Student: The target is a class IV adenylate cyclase from Methanosarcinales: MIEVEVKACVENVKRFKDLLGRFGAKFSHAEEHVDVYYNNPDLRDFRVSDEALRLRRVNNLVLLTYKGKKIDSISKSRLEIECAISSFEEMDAILKSLGFLPVGEVVKHRHIYLIEELTICVDEVRNLGSFVEVELASSDESGVENGVRRAIGLLEQLGLSKDDLIRRSYLEMMLGGRS

The starting binder is a nanobody, numbered sequentially along its chain: QVQLVESGGGLVQPGGSLRLSCAASGSVTILYNVGWYRQAPGKQRELVAHINLYGPTNYADSVKGRFTISRDNAKNTVYLQMNSLKPEDTAVYYCNENRGRNRNPPLLGSGPGSSWGQGTQVTVSS

The predicted pose of the binder on its target:
């Protein structure tokens, strides 16, 4: 499963949420994310290979996620594999025992809006600012280009442009902006 | 592949209650996004209630206030509590699990890769 994803900065979250409501997007729920990212450079350096391994605490869930390299030059679309985990602490210990090291933490508030097949995430990310992500699933790579075009079209209708798109992950922004 | 088994159906009088269960067999993790669907004779299958992985629920208008969907991740089970049952609730009830990240409930449980149970009959008659 390929997750089609585009991301952009948002200057005024309250105004953007109001605009989403007027556009017909329905608020679903809020999520609190505490994400720890791991790397094992002795095995394969994810900064070089453009991969990610993340252990996420979200509300009452723990999720382990692998993200493959970005598959196009415009969006943040990637192969994603995700599994629910019963214990954050034990999975963290397993990863460390296998030689993985925590390399960053991303903490955010996420508000989820839904319109048609699109998921719209309005994020307030600690120490980085506010962002929007538009997501949809594609069964294969042939649908990704159309999905990206649809996601960008939505952002343009909401007053953002192609020039506002960000291909860097929150982790990449934190590491680059904090060094 | 997740194998789903529904249970808890049966014959009940109007105004009665039933509790349906959707349990995973052979699963190594919890159930993700689960929907209860129903199909009455001569009608199309319809979404009744949905619970996504993150907790949010969604209900068909015809069952709001009467039905409650819930999950027990320790038991890999999703429940549908059906109260104040009416003859129009008579149908075969199916559970569906989808492991996608899309939080919208699919109206028909659609798409290749969805997992379905075999169904359980609910009959409401005096």
């Amino acid at each position: 499963m390929i997750e089609v994803e585009v991301k952009a900065c948002v200057e005024n979250v309250k105004r953007f949420k109001d605009l989403l409501g007027r556009f017909g997007a329905k608020f679903s729920h809020a999520e609190e994310h505490v994400d720890v990212y791991y790397n094992n450079p002795d095995l394969r350096d994810f900064r070089v290979s453009d991969e990610a391994l993340r252990l996420r605490r979200v509300n009452n869930l723990v999720l382990l996620t692998y993200k493959g390299k970005k598959i196009d030059s415009i969006s943040k679309s990637r192969l994603e594999i995700e599994c629910a985990i019963s214990s954050f602490e034990e999975m963290d210990a397993i990863l460390k025992s296998l030689g993985f090291l925590p390399v960053g933490e991303v903490v955010k508030h996420r508000h989820i809006y839904l319109i048609e097949e699109l998921t719209i995430c309005v994020d307030e990310v600690r120490n980085l600012g506010s962002f929007v992500e538009v997501e949809l699933a594609s069964s294969d790579e042939s649908g990704v280009e159309n999905g990206v075009r649809r996601a960008i079209g939505l952002l343009e209708q909401l007053g953002l442009s192609k020039d506002d798109l960000i291909r860097r992950s929150y982790l990449e922004m934190m590491l680059g902006g904090r060094s | 592949q997740v194998q789903l088994v529904e249970s808890g159906g049966g014959l009940v009088q109007p105004g009665g209650s039933l509790r349906l269960s959707c349990a995973a067999s052979g699963s190594v993790t919890i159930l993700y996004n689960v929907g209860w669907y129903r199909q009455a004779p001569g009608k199309q299958r319809e979404l009744v209630a949905h619970i996504n992985l993150y907790g949010p629920t969604n209900y068909a208008d015809s069952v709001k206030g009467r039905f409650t969907i819930s999950r027990d991740n320790a038991k890999n089970t999703v429940y549908l509590q059906m109260n104040s049952l009416k003859p129009e609730d008579t149908a075969v009830y199916y559970c569906n699990e989808n492991r996608g990240r899309n939080r919208n409930p699919p109206l028909l449980g659609s798409g290749p890769g969805s997992s379905w149970g075999q169904g359980t009959q609910v009959t409401v008659s005096s």

Where do they meet?

Tutor: Mostly on target strands that mix nonpolar residues, such as L61, A84 and L114, with glutamates, such as E3, E31 and E135. All three of the binder's CDR loops reach this surface. Every structure and outcome here is a computed prediction, with no lab measurement behind it.

Student: In the first round, is the Y32I and P56K variant a weaker or stronger partner for the target?

Tutor: Much weaker, by prediction, so we keep the starting design. There, Y32 in CDR1 hydrogen-bonds to the backbone of target A84, and P56 in CDR2 rests against target H29. The variant has no reliable pose. Losing the ring, adding a charge, or both could be responsible.

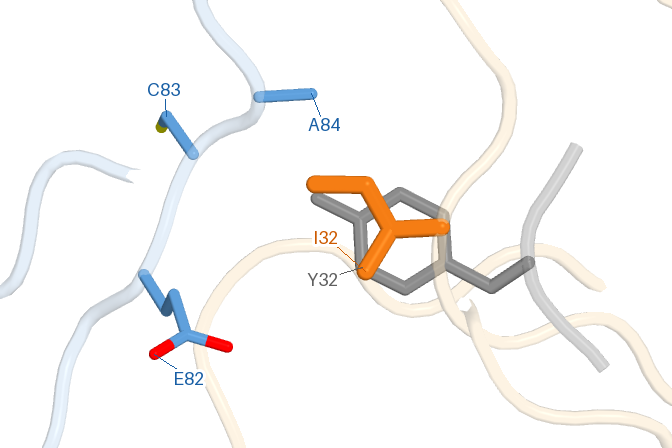
Y32I near target E82, C83 and A84, with the old side chain gray, the new one orange and target residues blue. Throughout, dashed lines are the polar contacts of just the one model drawn; the text follows the consensus of the predictions, so the two can differ.

Student: What does Y32F do to affinity?

Tutor: It raises the predicted affinity, and this becomes the working design. Without the hydroxyl, the bond to target A84 goes, and the ring lies against target E82. Binder L53 gains contact with target L63, while binder R101 and N104 gain hydrogen bonds to target E3 and E117. The benefit may come from this wider settling.

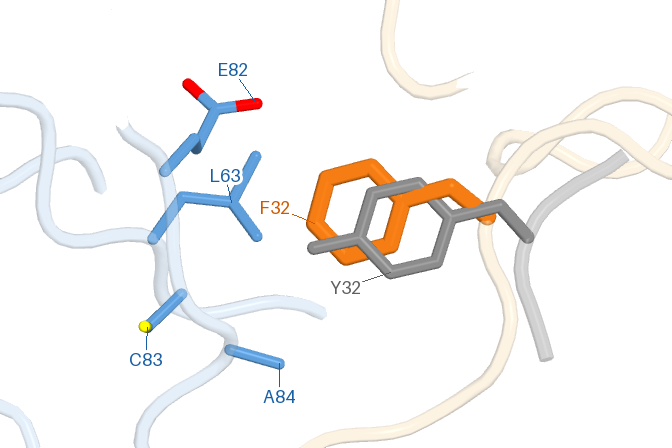
Y32F with target L63, E82, C83 and A84.

Student: After T29W and Y54W, does the binder hold on more or less avidly?

Tutor: Far less avidly, the prediction says, so neither stays. T29 in CDR1 touches target A84, and Y54 in CDR2 lies across target E31, V58 and L61. With both tryptophans, no dependable pose emerges. Either might be too bulky.

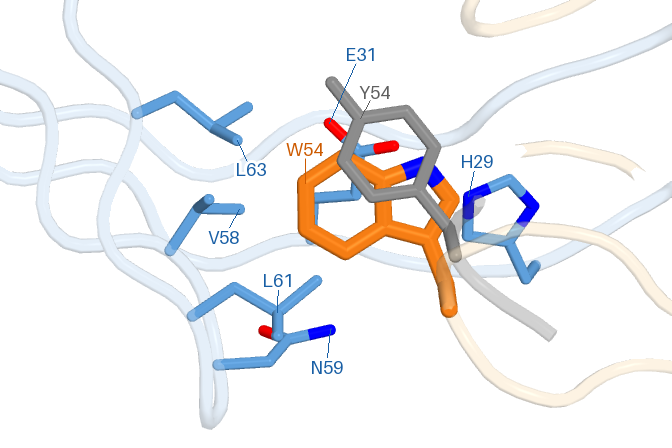
Y54W with target H29, E31, V58, N59, L61 and L63.

Student: What's the effect of F32I on binding?

Tutor: Negative, and strongly so in the prediction. F32 lies against target E82, whereas isoleucine leaves no convincing pose. Both are hydrophobic, so the flat ring probably matters. We keep F32.

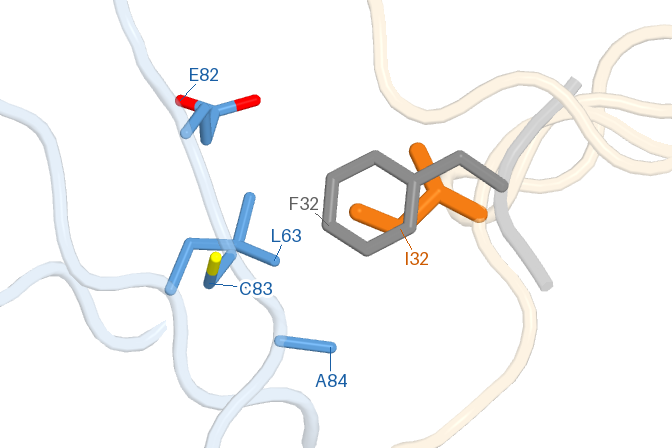
F32I with target L63, E82, C83 and A84.

Student: Is the T29W and L53Y variant a weaker or stronger partner?

Tutor: Much weaker, as modelled, and it is dropped. Binder T29 meets target A84, and L53 in CDR2 nestles against target L61 and L63. With larger residues at both, the binder can't be placed reliably. T29W has now appeared in two large losses, though never alone.

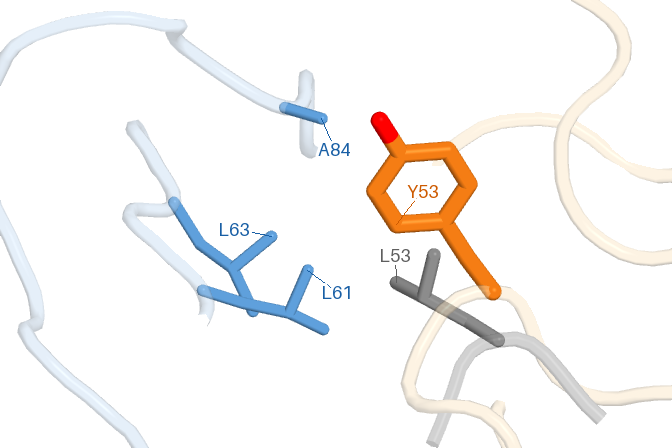
L53Y with target L61, L63 and A84.

Student: What do P56V and R103Y do to affinity?

Tutor: They leave the predicted affinity about the same, so the working design stands. Valine touches target H29, as proline does. In CDR3, R103 forms salt bridges with target E31 and E135 but sits near the like-charged target R110. Tyrosine trades these for packing against target H29, I112 and L114.

Binder T29 also gains a hydrogen bond to the target A84 backbone, while binder N102 and N104 lose theirs to target T119 and E117. Gains and losses may roughly cancel.

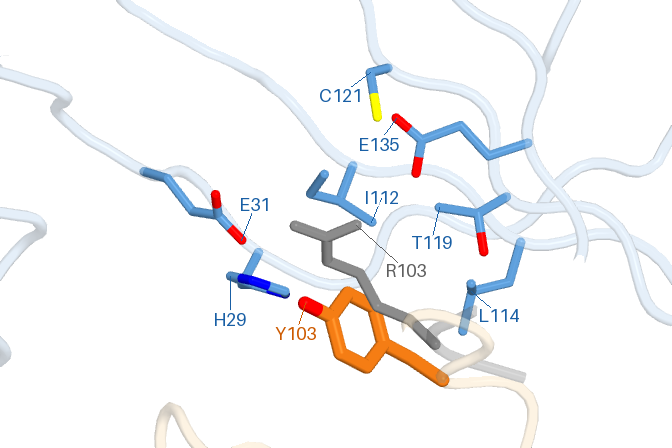
R103Y with target H29, E31, I112, L114, T119, C121 and E135.

Student: After L53F and P112L, is binding more or less avid?

Tutor: Much less avid, by prediction, so both are discarded. Binder L53 fits against target L61 and L63, and P112 in CDR3 just grazes target M1. The variant finds no trustworthy pose. A ring at 53 may crowd the leucines, or removing proline may loosen CDR3.

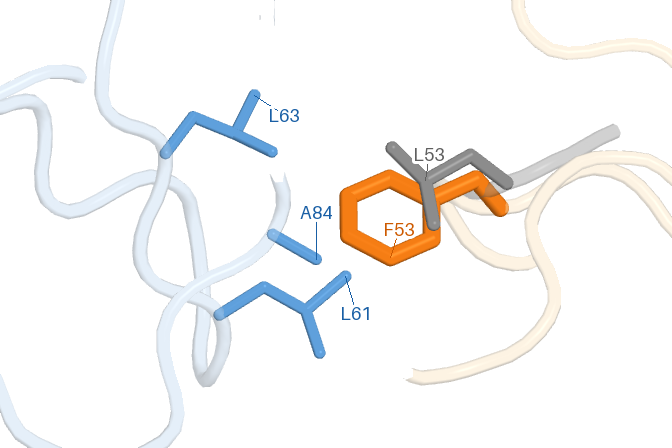
L53F with target L61, L63 and A84.

Student: What's the effect of T29S and G100F?

Tutor: Positive, in the prediction, and both join the working design. Binder S29 still touches target A84 and now hydrogen-bonds to its backbone. G100 in CDR3 only brushes target E3, but phenylalanine spreads across target M1, E3, E135, L136 and A137.

The pose shifts too. Binder R101 swaps a salt bridge with target E80 for one with E82 and loses its backbone bond to E3. Binder N102 gains a hydrogen bond to target E31 and contact with I112, while binder L53 leaves target L63. The ring plausibly fills unused space, but neither change is tested alone.

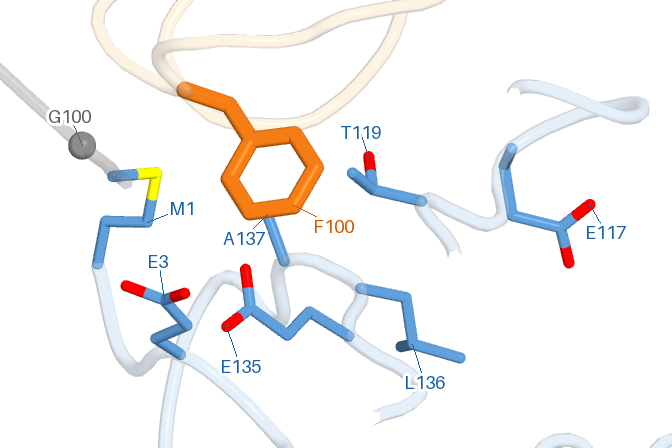
G100F with target M1, E3, E117, T119, E135, L136 and A137.

Student: Is the Y54T and N104F variant weaker or stronger?

Tutor: Far weaker, as computed, so neither is kept. Binder Y54 covers target H29, E31, V58 and L61. N104 in CDR3 touches target L114 and hydrogen-bonds to the E116 backbone. The variant has no credible pose, perhaps because threonine covers less surface and phenylalanine's side chain can't hydrogen-bond.

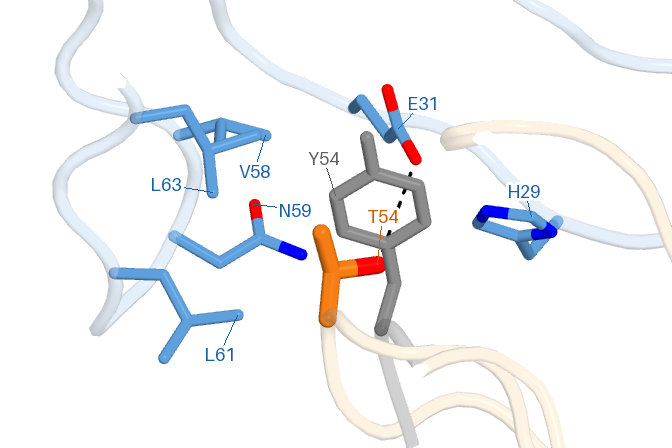
Y54T with target H29, E31, V58, N59, L61 and L63.

Student: What do F32Y and P56V do to affinity?

Tutor: They raise it, by prediction, giving a new working design. By now binder F32 only skims target E82, and the restored tyrosine hydrogen-bonds to it. Binder V56 keeps the contact with target H29. The new bond is a plausible cause, though valine may contribute. The hydroxyl's value seems to depend on the pose, which has shifted since Y32F.

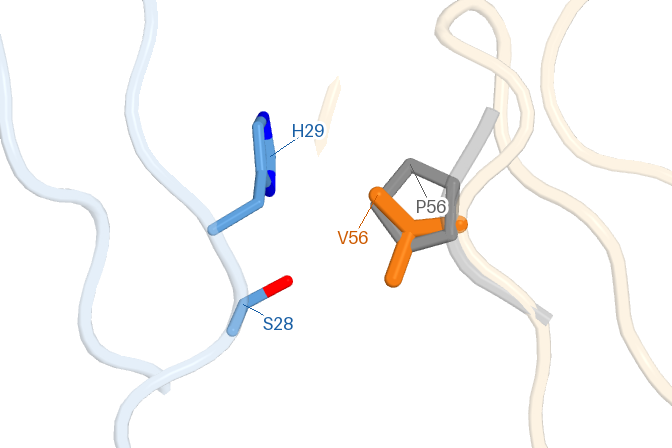
P56V with target S28 and H29.

Student: After S110P and G113Y, is binding more or less avid?

Tutor: Far less avid, according to the prediction, and both are left behind. Neither CDR3 position has a steady target contact beforehand, yet no reliable pose remains. Contacts don't explain this; the loop's shape may be disturbed.

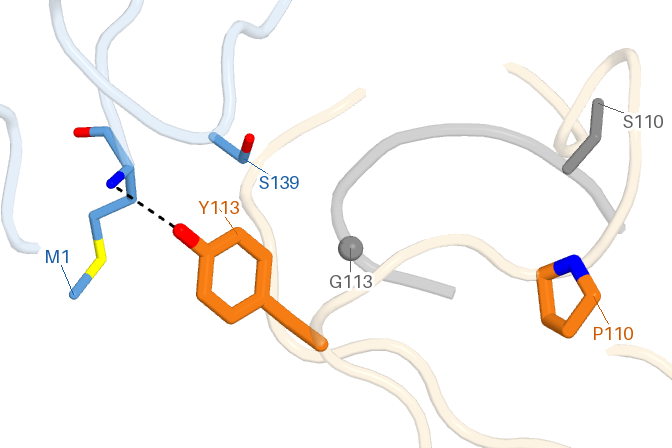
G113Y and S110P with target M1 and S139.

Student: And the effect of G111S with G113Y?

Tutor: Strongly negative, as modelled, so the glycines stay. Neither touches the target consistently, but replacing them leaves the pose unresolved. Glycine permits backbone turns that other residues resist, which CDR3 may need.

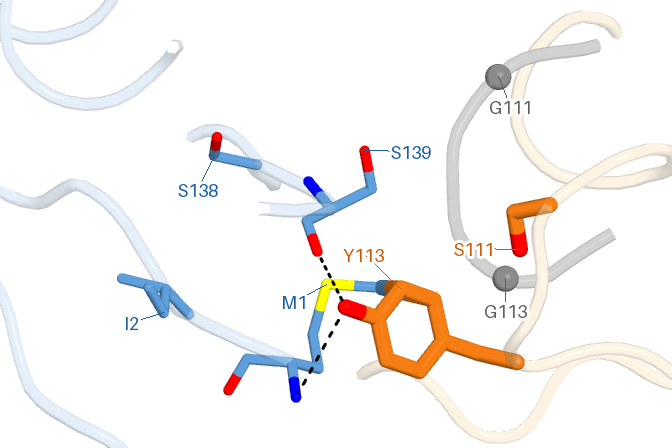
G113Y and G111S with target M1, I2, S138 and S139.

Student: Is the R99Q variant a weaker or stronger partner?

Tutor: Much weaker, by prediction, so R99 stays. This CDR3 arginine has no lasting target contact, and glutamine merely grazes target M1, which doesn't account for the loss. Arginine might support the loop, or its charge might suit this acidic surface.

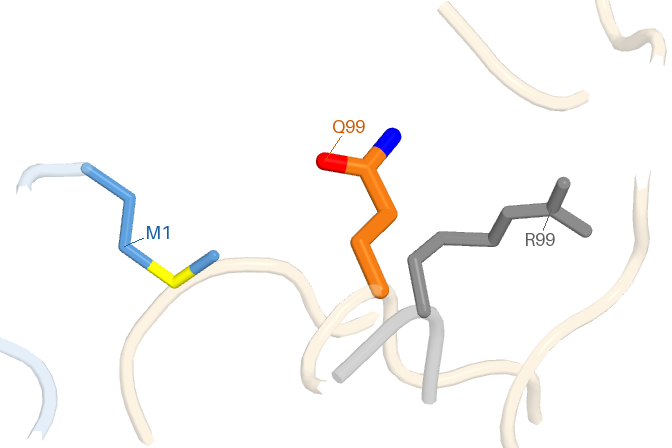
R99Q with target M1.

Student: What does S29W do to affinity?

Tutor: It sharply reduces the predicted affinity, and we keep serine. Binder S29 sits against target A84 and bonds to its backbone, while tryptophan yields no dependable pose. There is probably too little room, which would fit both T29W rounds too.

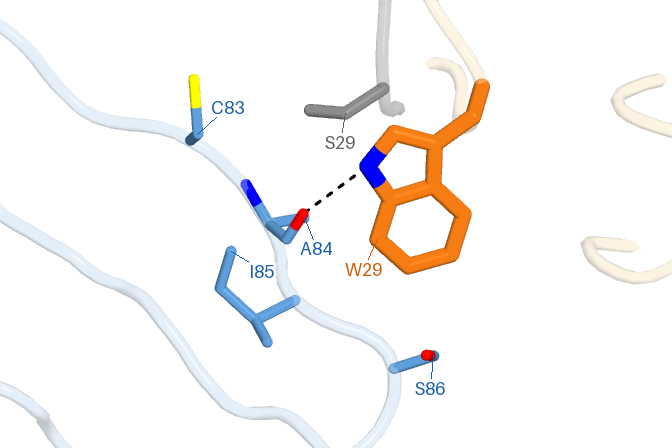
S29W with target C83, A84, I85 and S86.

Student: After Y54N and P105V, is binding more or less avid?

Tutor: Far less avid, as computed, so neither goes forward. Binder Y54 spans target H29, E31, V58 and L61, while P105 in CDR3 lightly touches target L114. The variant can't be placed with confidence. Asparagine may cover too little of that patch, though losing the rigid proline could also matter.

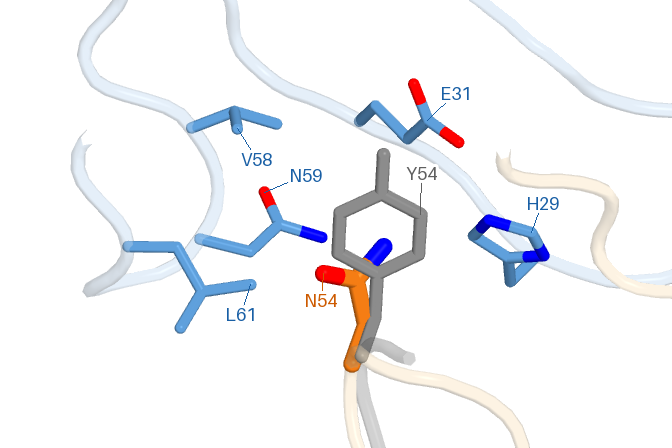
Y54N, with the variant laid onto the earlier design's pose, beside target H29, E31, V58, N59 and L61.

Student: What's the effect of G111S alone?

Tutor: Negative, in the prediction, so G111 stays. Neither glycine nor serine makes steady contact with the target, so the cost may lie in CDR3's shape. The loss is smaller than with G113Y included, suggesting that tyrosine adds harm of its own.

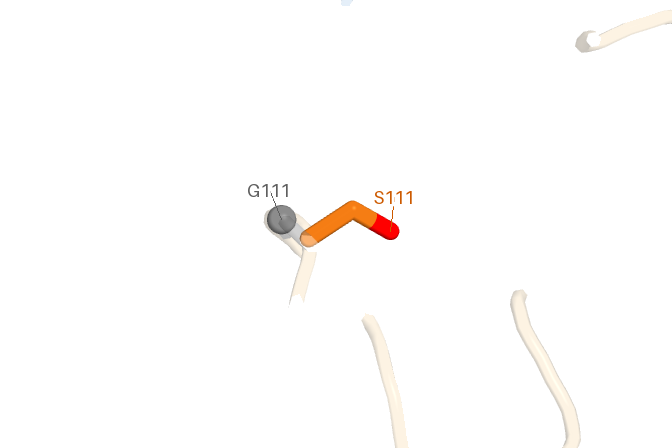
G111S, with no target residue close enough to be drawn.

Student: Which design comes out best overall?

Tutor: The one carrying T29S, P56V and G100F, with Y32 restored. It is predicted to bind far better than the start, though its modelled interface is only moderately confident: QVQLVESGGGLVQPGGSLRLSCAASGSVSILYNVGWYRQAPGKQRELVAHINLYGVTNYADSVKGRFTISRDNAKNTVYLQMNSLKPEDTAVYYCNENRFRNRNPPLLGSGPGSSWGQGTQVTVSS

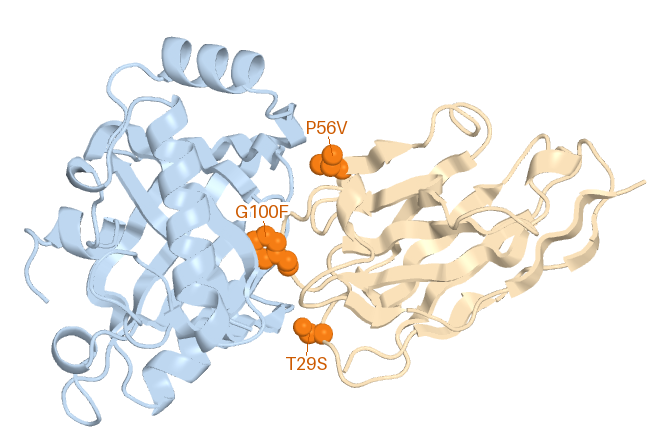
The whole final complex, with the target pale blue, the binder pale orange and side chains that differ from the start as orange spheres.

Student: So what does this target want from a binder?

Tutor: In CDR1, the predictions favor a small polar residue at 29 against target A84, with I30 covering target L61 and A84. They favor an aromatic ring at 32, in the final pose a tyrosine bonding to target E82.

In CDR2, they favor L53 against target L61, Y54 across target H29, E31, V58 and L61, and valine or proline at 56 beside target H29. Every replacement at 53 or 54 fares badly, though always alongside another change.

In CDR3, the favored design lays F100 over the patch around target E3 and A137, and pairs R101 with target E82. Binder N102 and N104 supply hydrogen bonds to target E31, T119 and the E116 backbone, while binder L107 and P112 rest on the target's E116–E117 and A137–S139 stretches.

The predictions argue against tryptophan at 29, isoleucine at 32, glutamine at 99 and replacing G111 or, probably, G113. Even binder residues with no steady target contact can be worth keeping.